Variants of a nanobody against a RimP domain protein

The target is a Mesomycoplasma protein containing the N-terminal domain of ribosome maturation factor RimP. The site consists of one face of a helix and the neighbouring strands and loops.

Target sequence: MDLIEQLKNEFKQILSINFVQENGLNYLRIVTDYRSLKEVEKISIEISDFIDKIETNEKNFILEVLSRGQEFQND

The binder is a 117-residue nanobody that starts as: QLQLVESGGGLVQAGGSLRLSCTASGSNYSMGWFRQGPGKEREFVAVIFGGDGDTYYVDSVKGRFTISRDNAKNTLYLQMNSLKSEDTAVYYCAAGRGGYHVRFLYWGKGTRVTVSS

In silico complex, binder last:
């Protein structure tokens, strides 16, 4: 089972999850159904800890966890 | 709470070198450097992953910059060689949990690097 599927199975608050390449580095970008920064921070820690526990072929990426709506922000 | 303190910034002529240091007040798995130039957004520079020690760099600094760490001293380094004017920026140390990934949670206040022509 790949990393994205394992995360979707473990965290029901995930609305979208994708790998995105930017400037020579890989990002795992996760949009969650949470709207508060405190809730997003908490789930970010839980997601990060979960990734550390599982074995996956995906490595060496930056984890980005966002609240609903941040993916549509203008600069 | 992890505290990150950068040092080593300064004024240097193009073609010169600087070494930045970042002392952590605690332990972390992965650490990196970001920078923000005048009028620009903060950008990724380099990362060293705690799980395997692998390093990655933004393309514009590959071959010129080297990230390293001394785990006994809880210190992260960025050796910057062949500096160019476009490297002028405030450089930020960042850290986060994760061995084979990182979410940068902790940030230093930054150290200024100015590269003159």
């Amino acid at each position: 089972m790949d990393l994205i599927e394992q995360l979707k199975n473990e965290f029901k608050q995930i609305l979208s999850i994708n790998f995105v390449q930017e400037n020579g580095l890989n990002y795992l970008r996760i949009v969650t159904d949470y709207r508060s920064l405190k809730e997003v921070e908490k789930i970010s820690i839980e997601i990060s800890d979960f990734i550390d526990k599982i074995e996956t072929n995906e490595k060496n990426f930056i984890l980005e966890v966002l609240s609903r709506g941040q993916e549509f922000q203008n600069d | 709470q992890l505290q990150l303190v950068e040092s080593g910034g300064g004024l240097v002529q193009a073609g010169g070198s600087l070494r930045l240091s970042c002392t952590a007040s605690g332990s972390n798995y992965s650490m990196g450097w970001f920078r923000q130039g005048p009028g620009k957004e903060r950008e990724f520079v380099a990362v060293i992953f705690g799980g395997d020690g692998d390093t990655y760099y933004v393309d514009s600094v590959k071959g010129r910059f080297t990230i390293s760490r001394d785990n006994a001293k809880n210190t992260l380094y960025l050796q910057m060689n062949s500096l160019k004017s476009e490297d002028t920026a405030v450089y930020y140390c960042a850290a986060g949990r994760g061995g084979y990934h990182v979410r940068f949670l902790y940030w230093g206040k930054g150290t200024r690097v100015t590269v003159s022509s």

All structures and binding effects here are computed, not measured. Residues are numbered sequentially along each chain, not by an antibody scheme. Each design is compared with the parent sequence, meaning the best one so far, and an edit is carried forward only where stated.

Problem: Does Tyr100→His, in the binder's CDR3 loop, weaken or strengthen binding?

Solution: Neither; predicted binding is steady. Both rings rest against target Lys59, and the backbone hydrogen bond to target Asn60 persists.

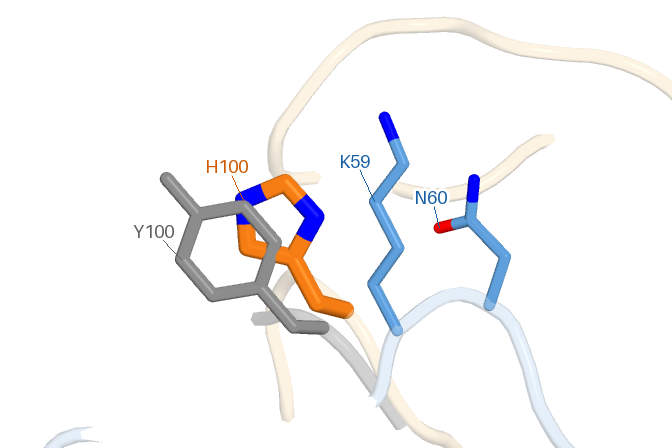
Tyr100→His, with the old side chain in gray, the new one in orange, and target Lys59 and Asn60 in blue. Only one of the repeated predictions is pictured each time, with dashes for its possible hydrogen bonds; the text counts only contacts that most of the models share.

Problem: Estimate whether Phe49→Ser, in the binder's CDR2 loop, improves, impairs or maintains binding.

Solution: It is predicted to impair binding. Phenylalanine lies against target Asn60 and Phe61, whereas the serine variant cannot be placed reliably. A small polar group probably cannot replace the ring's packing.

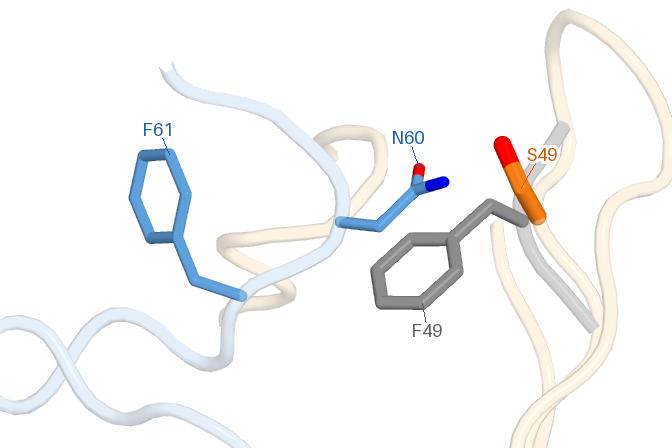
Phe49→Ser, overlaid on the parent's pose beside target Asn60 and Phe61.

Problem: True or false: the Tyr100→Leu design binds less tightly than the parent sequence.

Solution: False; modelled binding is roughly equal. Leucine keeps the contact with target Lys59 and the backbone bond to Asn60, so an aromatic ring seems unnecessary.

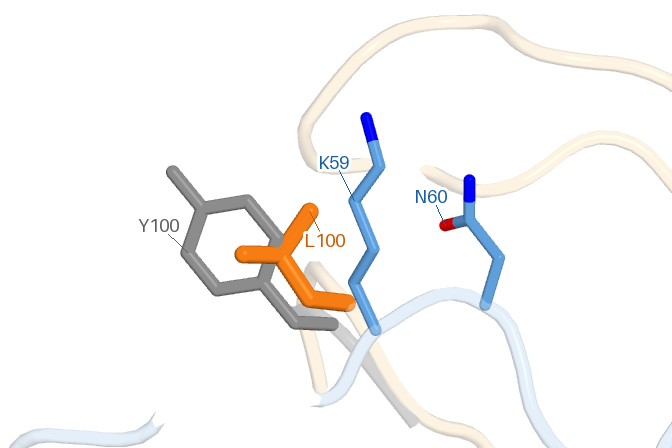
Tyr100→Leu beside target Lys59 and Asn60.

Problem: Predict the effect of Arg103→Val, in CDR3, on complex formation.

Solution: Complex formation is predicted to be strongly favoured, and the edit is carried forward. Arginine forms a salt bridge with target Glu41 and touches Ser44 and Leu63. Valine keeps only Leu63, while binder Arg97 and Leu105 gain contact with target Ile45. A compact nonpolar side chain may let the loop settle against the helix.

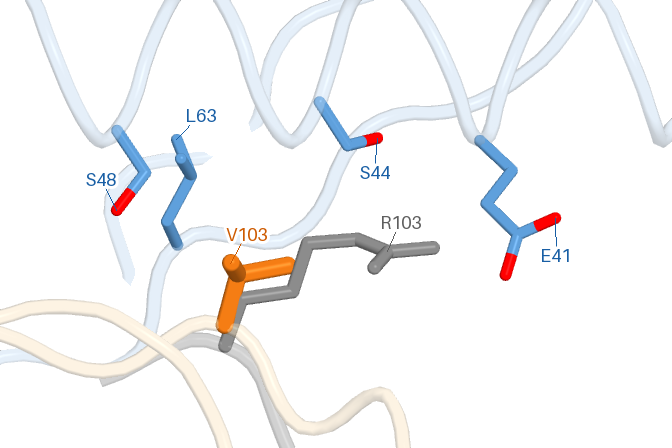
Arg103→Val among target Glu41, Ser44, Ser48 and Leu63.

Problem: Would the nanobody bind better or worse after Val103→Ser?

Solution: Far worse, by prediction. Serine still touches target Leu63, but binder Gly99 loses its backbone hydrogen bond to target Asp52. Small size is apparently insufficient, and a hydroxyl probably suits the leucine less than valine's methyl groups do.

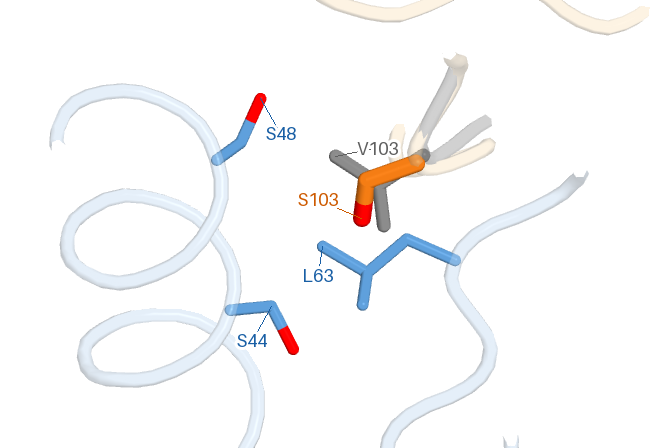
Val103→Ser near target Ser44, Ser48 and Leu63.

Problem: Does Phe49→Pro weaken or strengthen binding?

Solution: It greatly weakens predicted binding. Without the ring against target Asn60 and Phe61, no dependable arrangement of the complex emerges. Proline offers less packing surface and may also distort the backbone.

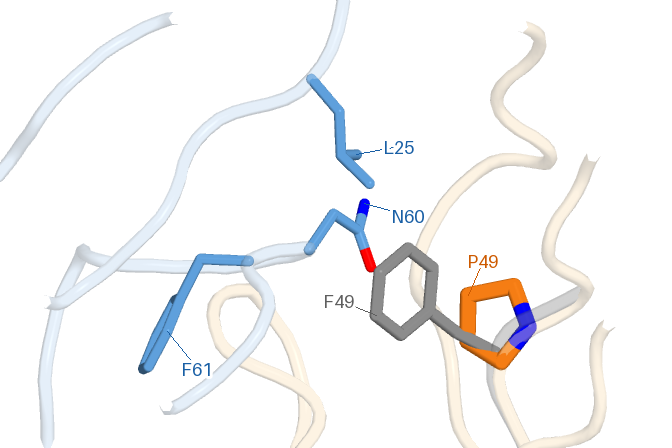
Phe49→Pro, overlaid on the parent's pose near target Leu25, Asn60 and Phe61.

Problem: Estimate whether Gly98→Lys, in CDR3, improves, impairs or maintains binding.

Solution: It is expected to impair binding severely. Glycine only grazes target Ser48 and Asp52, and lysine finds no lasting partner. Binder Phe49 gains contact with target Leu25, but binder Arg97 leaves target Ile45 and binder Gly99 loses its bond to target Asp52. The loop's shape may depend on glycine's flexibility.

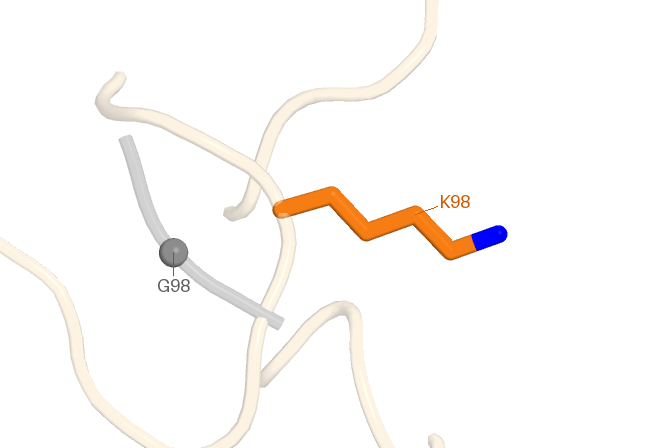
Gly98→Lys, with the parent binder overlaid on the new pose and no target residue close enough to draw.

Problem: True or false: the Arg97→Phe design, edited in CDR3, binds less tightly than the parent sequence.

Solution: True; it is predicted to bind far less tightly. Arginine lies along target Ile45 and forms a salt bridge with Asp49. Phenylalanine cannot supply that charge, a plausible cause, although the variant's placement is too uncertain to assign contacts.

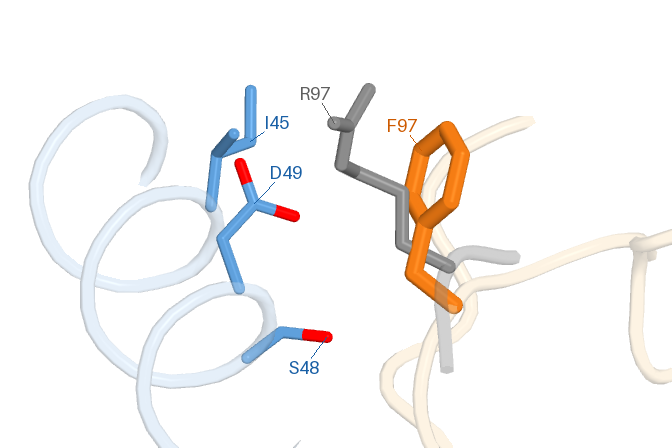
Arg97→Phe, overlaid on the parent's pose near target Ile45, Ser48 and Asp49.

Problem: Predict the effect of Asp54→Ser, in CDR2, on complex formation.

Solution: Complex formation is predicted to be essentially unaffected. Serine, also short and polar, takes over aspartate's hydrogen bond to target Asn60.

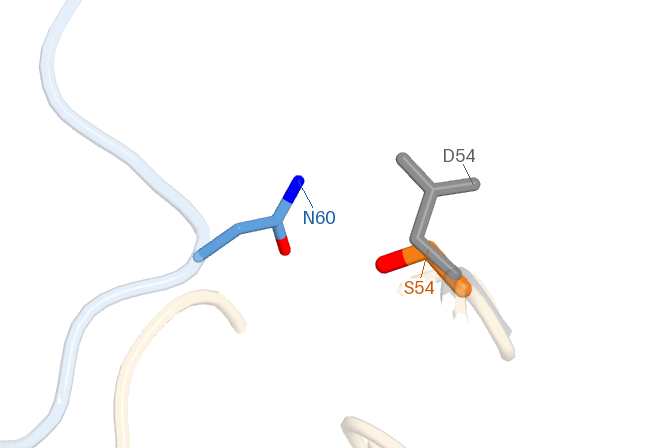
Asp54→Ser beside target Asn60.

Problem: Would the nanobody bind better or worse after Asp54→Asn?

Solution: Better, as modelled, and Asn54 joins the parent sequence. Both residues hydrogen-bond to target Asn60, so the contacts do not explain the gain. An amide, able to donate and accept hydrogen bonds, may fit better than a carboxylate or the shorter serine.

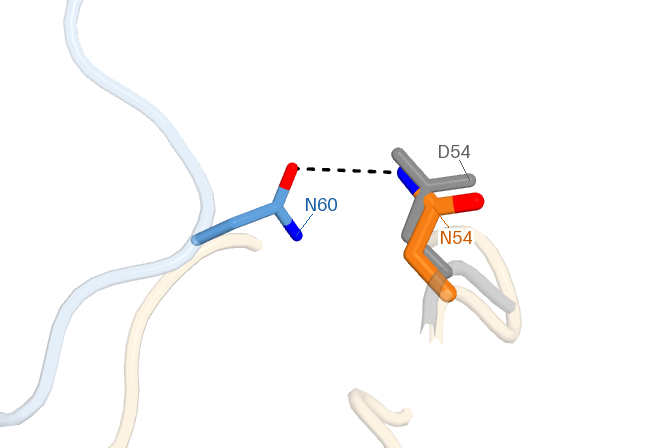
Asp54→Asn beside target Asn60.

Problem: Does Tyr100→Trp weaken or strengthen binding?

Solution: It sharply weakens computed binding. This position's contacts with target Lys59 and Asn60 survive, but binder Asn54 and Tyr56 both lose their hydrogen bonds to that asparagine. The bulkier double ring may disturb the neighbouring polar network.

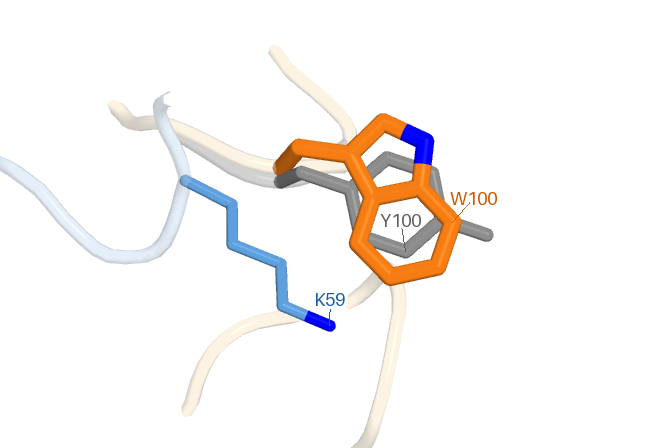
Tyr100→Trp beside target Lys59.

Problem: Estimate whether Phe49→His improves, impairs or maintains binding.

Solution: It is predicted to impair binding greatly. In this parent, phenylalanine touches target Leu25 as well as Asn60 and Phe61, while the histidine variant has no trustworthy placement. A smaller, more polar ring seems a poor match for this largely nonpolar patch.

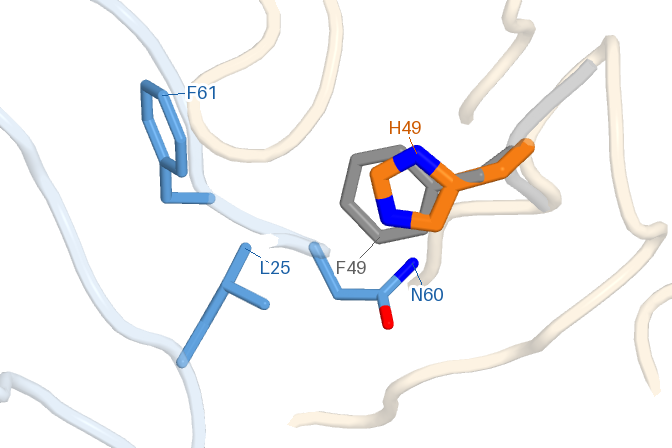
Phe49→His, overlaid on the parent's pose near target Leu25, Asn60 and Phe61.

Problem: True or false: the Phe49→Asn design binds less tightly than the parent sequence.

Solution: True; predicted binding is much weaker, and how the variant sits is unclear. A short amide presumably cannot cover target Leu25, Asn60 and Phe61 as the hydrophobic ring does.

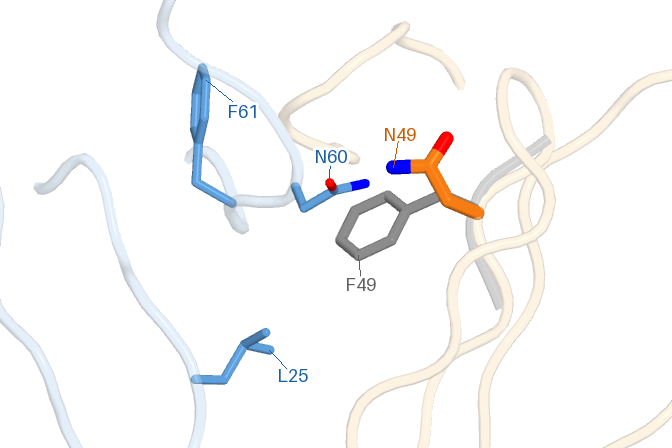
Phe49→Asn, overlaid on the parent's pose near target Leu25, Asn60 and Phe61.

Problem: Predict the effect of His101→Phe, in CDR3, on complex formation.

Solution: Complex formation is predicted to be disfavoured. Both rings nestle among target Ser48, Ile51, Phe61 and Leu63, and phenylalanine also reaches Asp52, but only histidine hydrogen-bonds to Ser48. Binder Phe44 also loses contact with target Ile62, and binder Gly99 its bond to target Asp52. This pocket appears to reward a ring with polar atoms.

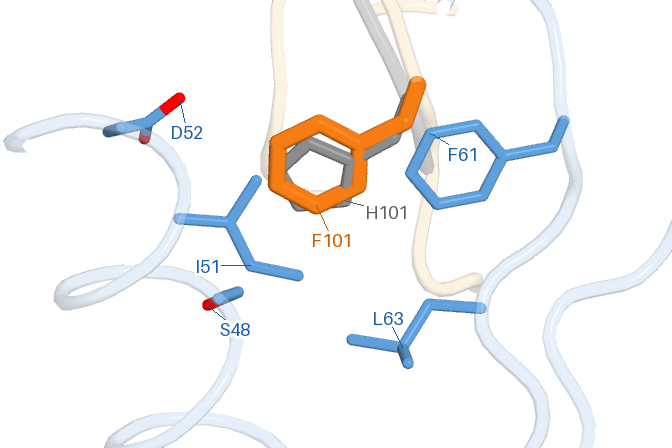
His101→Phe among target Ser48, Ile51, Asp52, Phe61 and Leu63.

Problem: Would the nanobody bind better or worse after Asp52→Asn in its own CDR2?

Solution: Neither; binding is expected to be similar. Either residue hydrogen-bonds to target Asn60, suggesting that the negative charge is dispensable.

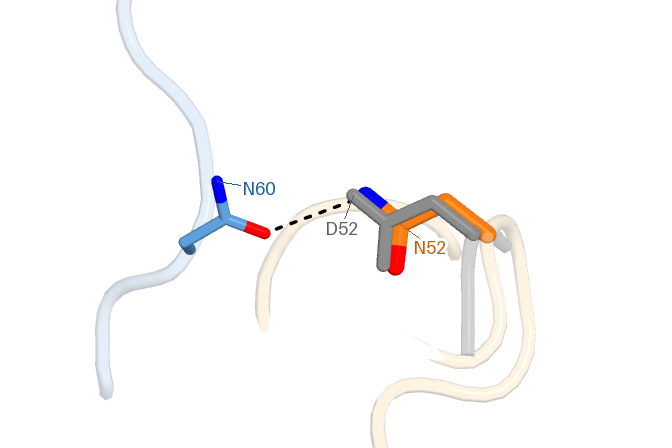
Binder Asp52→Asn beside target Asn60.

Problem: Does Tyr100→Val weaken or strengthen binding?

Solution: It weakens predicted binding. Packing against target Lys59 and the backbone bond to Asn60 both remain, leaving the loss unexplained by contacts. Valine's short, beta-branched shape may fit less well than tyrosine, histidine or leucine.

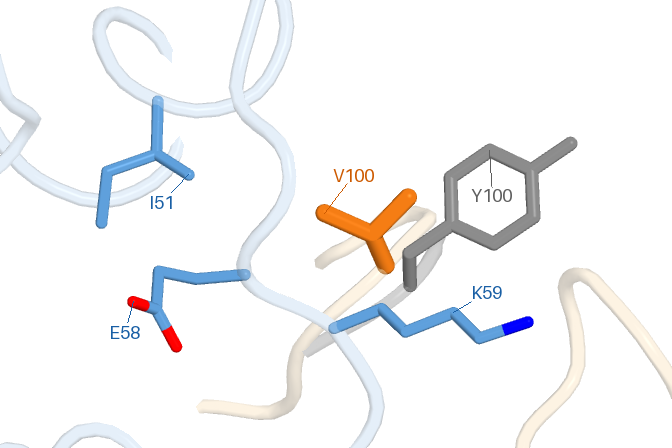
Tyr100→Val near target Ile51, Glu58 and Lys59.

Problem: Estimate whether Gly50→Arg, in CDR2, improves, impairs or maintains binding.

Solution: It improves modelled binding, and the edit is kept. Glycine has no consistent target contact, whereas arginine forms a salt bridge with Asp52 on the target helix. The gain need not come from that bridge, since replacing a flexible glycine could itself steady the loop.

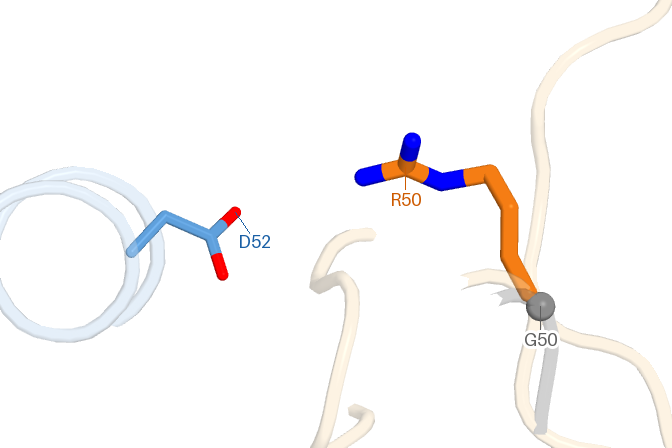
Gly50→Arg beside target Asp52.

Problem: True or false: the Leu105→Tyr design, edited in CDR3, binds less tightly than the parent sequence.

Solution: True; it is computed to bind less tightly. Tyrosine keeps leucine's contact with target Ile45 and adds Glu41, so no lost contact accounts for the result. The smaller aliphatic side chain may simply match the isoleucine better.

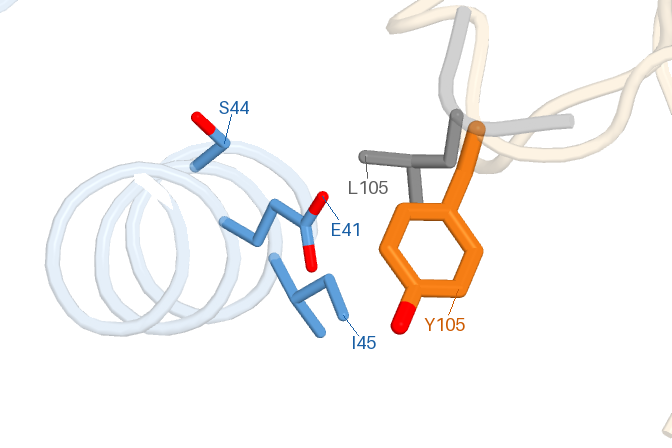
Leu105→Tyr near target Glu41, Ser44 and Ile45.

Problem: Predict the effect of Arg50→Leu on complex formation.

Solution: Complex formation is predicted to be about the same, so Arg50 stays. Leucine gives up the salt bridge with target Asp52 and makes no stable contact of its own. This suggests that having a side chain here matters more than its charge.

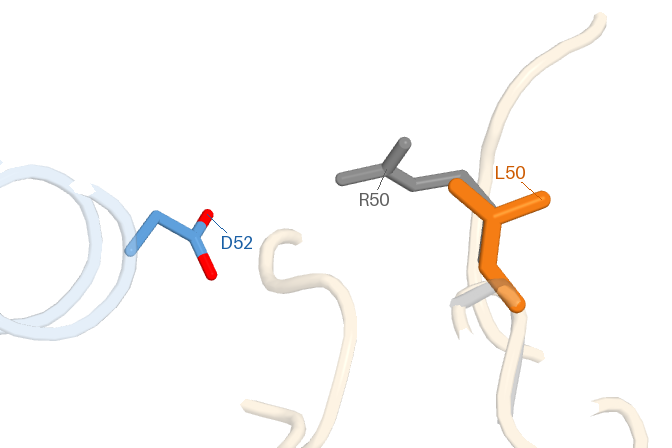
Arg50→Leu beside target Asp52.

The best design overall combines Arg103→Val, Asp54→Asn and Gly50→Arg. It is predicted to bind far better than the starting design, with a confidently modelled interface.

Final sequence: QLQLVESGGGLVQAGGSLRLSCTASGSNYSMGWFRQGPGKEREFVAVIFRGDGNTYYVDSVKGRFTISRDNAKNTLYLQMNSLKSEDTAVYYCAAGRGGYHVVFLYWGKGTRVTVSS

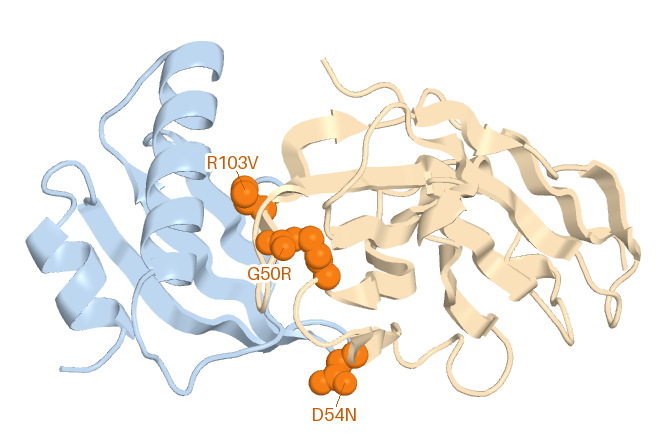
The final complex, with the target in pale blue, the binder in pale orange, and the side chains that differ from the start as orange spheres.

The predictions favour a binder whose CDR3 pairs backbone to backbone with the target, through positions 100 and 102 against target Asn60, Phe61 and Leu63. Around that pairing they favour compact, nonpolar Val103 on target Leu63, Leu105 on target Ile45, positive Arg97 by target Asp49, and His101 bonding to target Ser48. In CDR2 they favour the hydrophobic ring of Phe49, arginine or leucine over glycine at 50, and hydrogen-bonding partners for target Asn60: aspartate or asparagine at 52 and asparagine at 54, joined by nearby Tyr56.

Binder position 100 accepts tyrosine, histidine or leucine, but the predictions go against valine and especially tryptophan. They also argue for avoiding smaller polar residues or proline at 49, phenylalanine at 97 or 101, lysine in place of Gly98, arginine or serine at 103, and tyrosine at 105.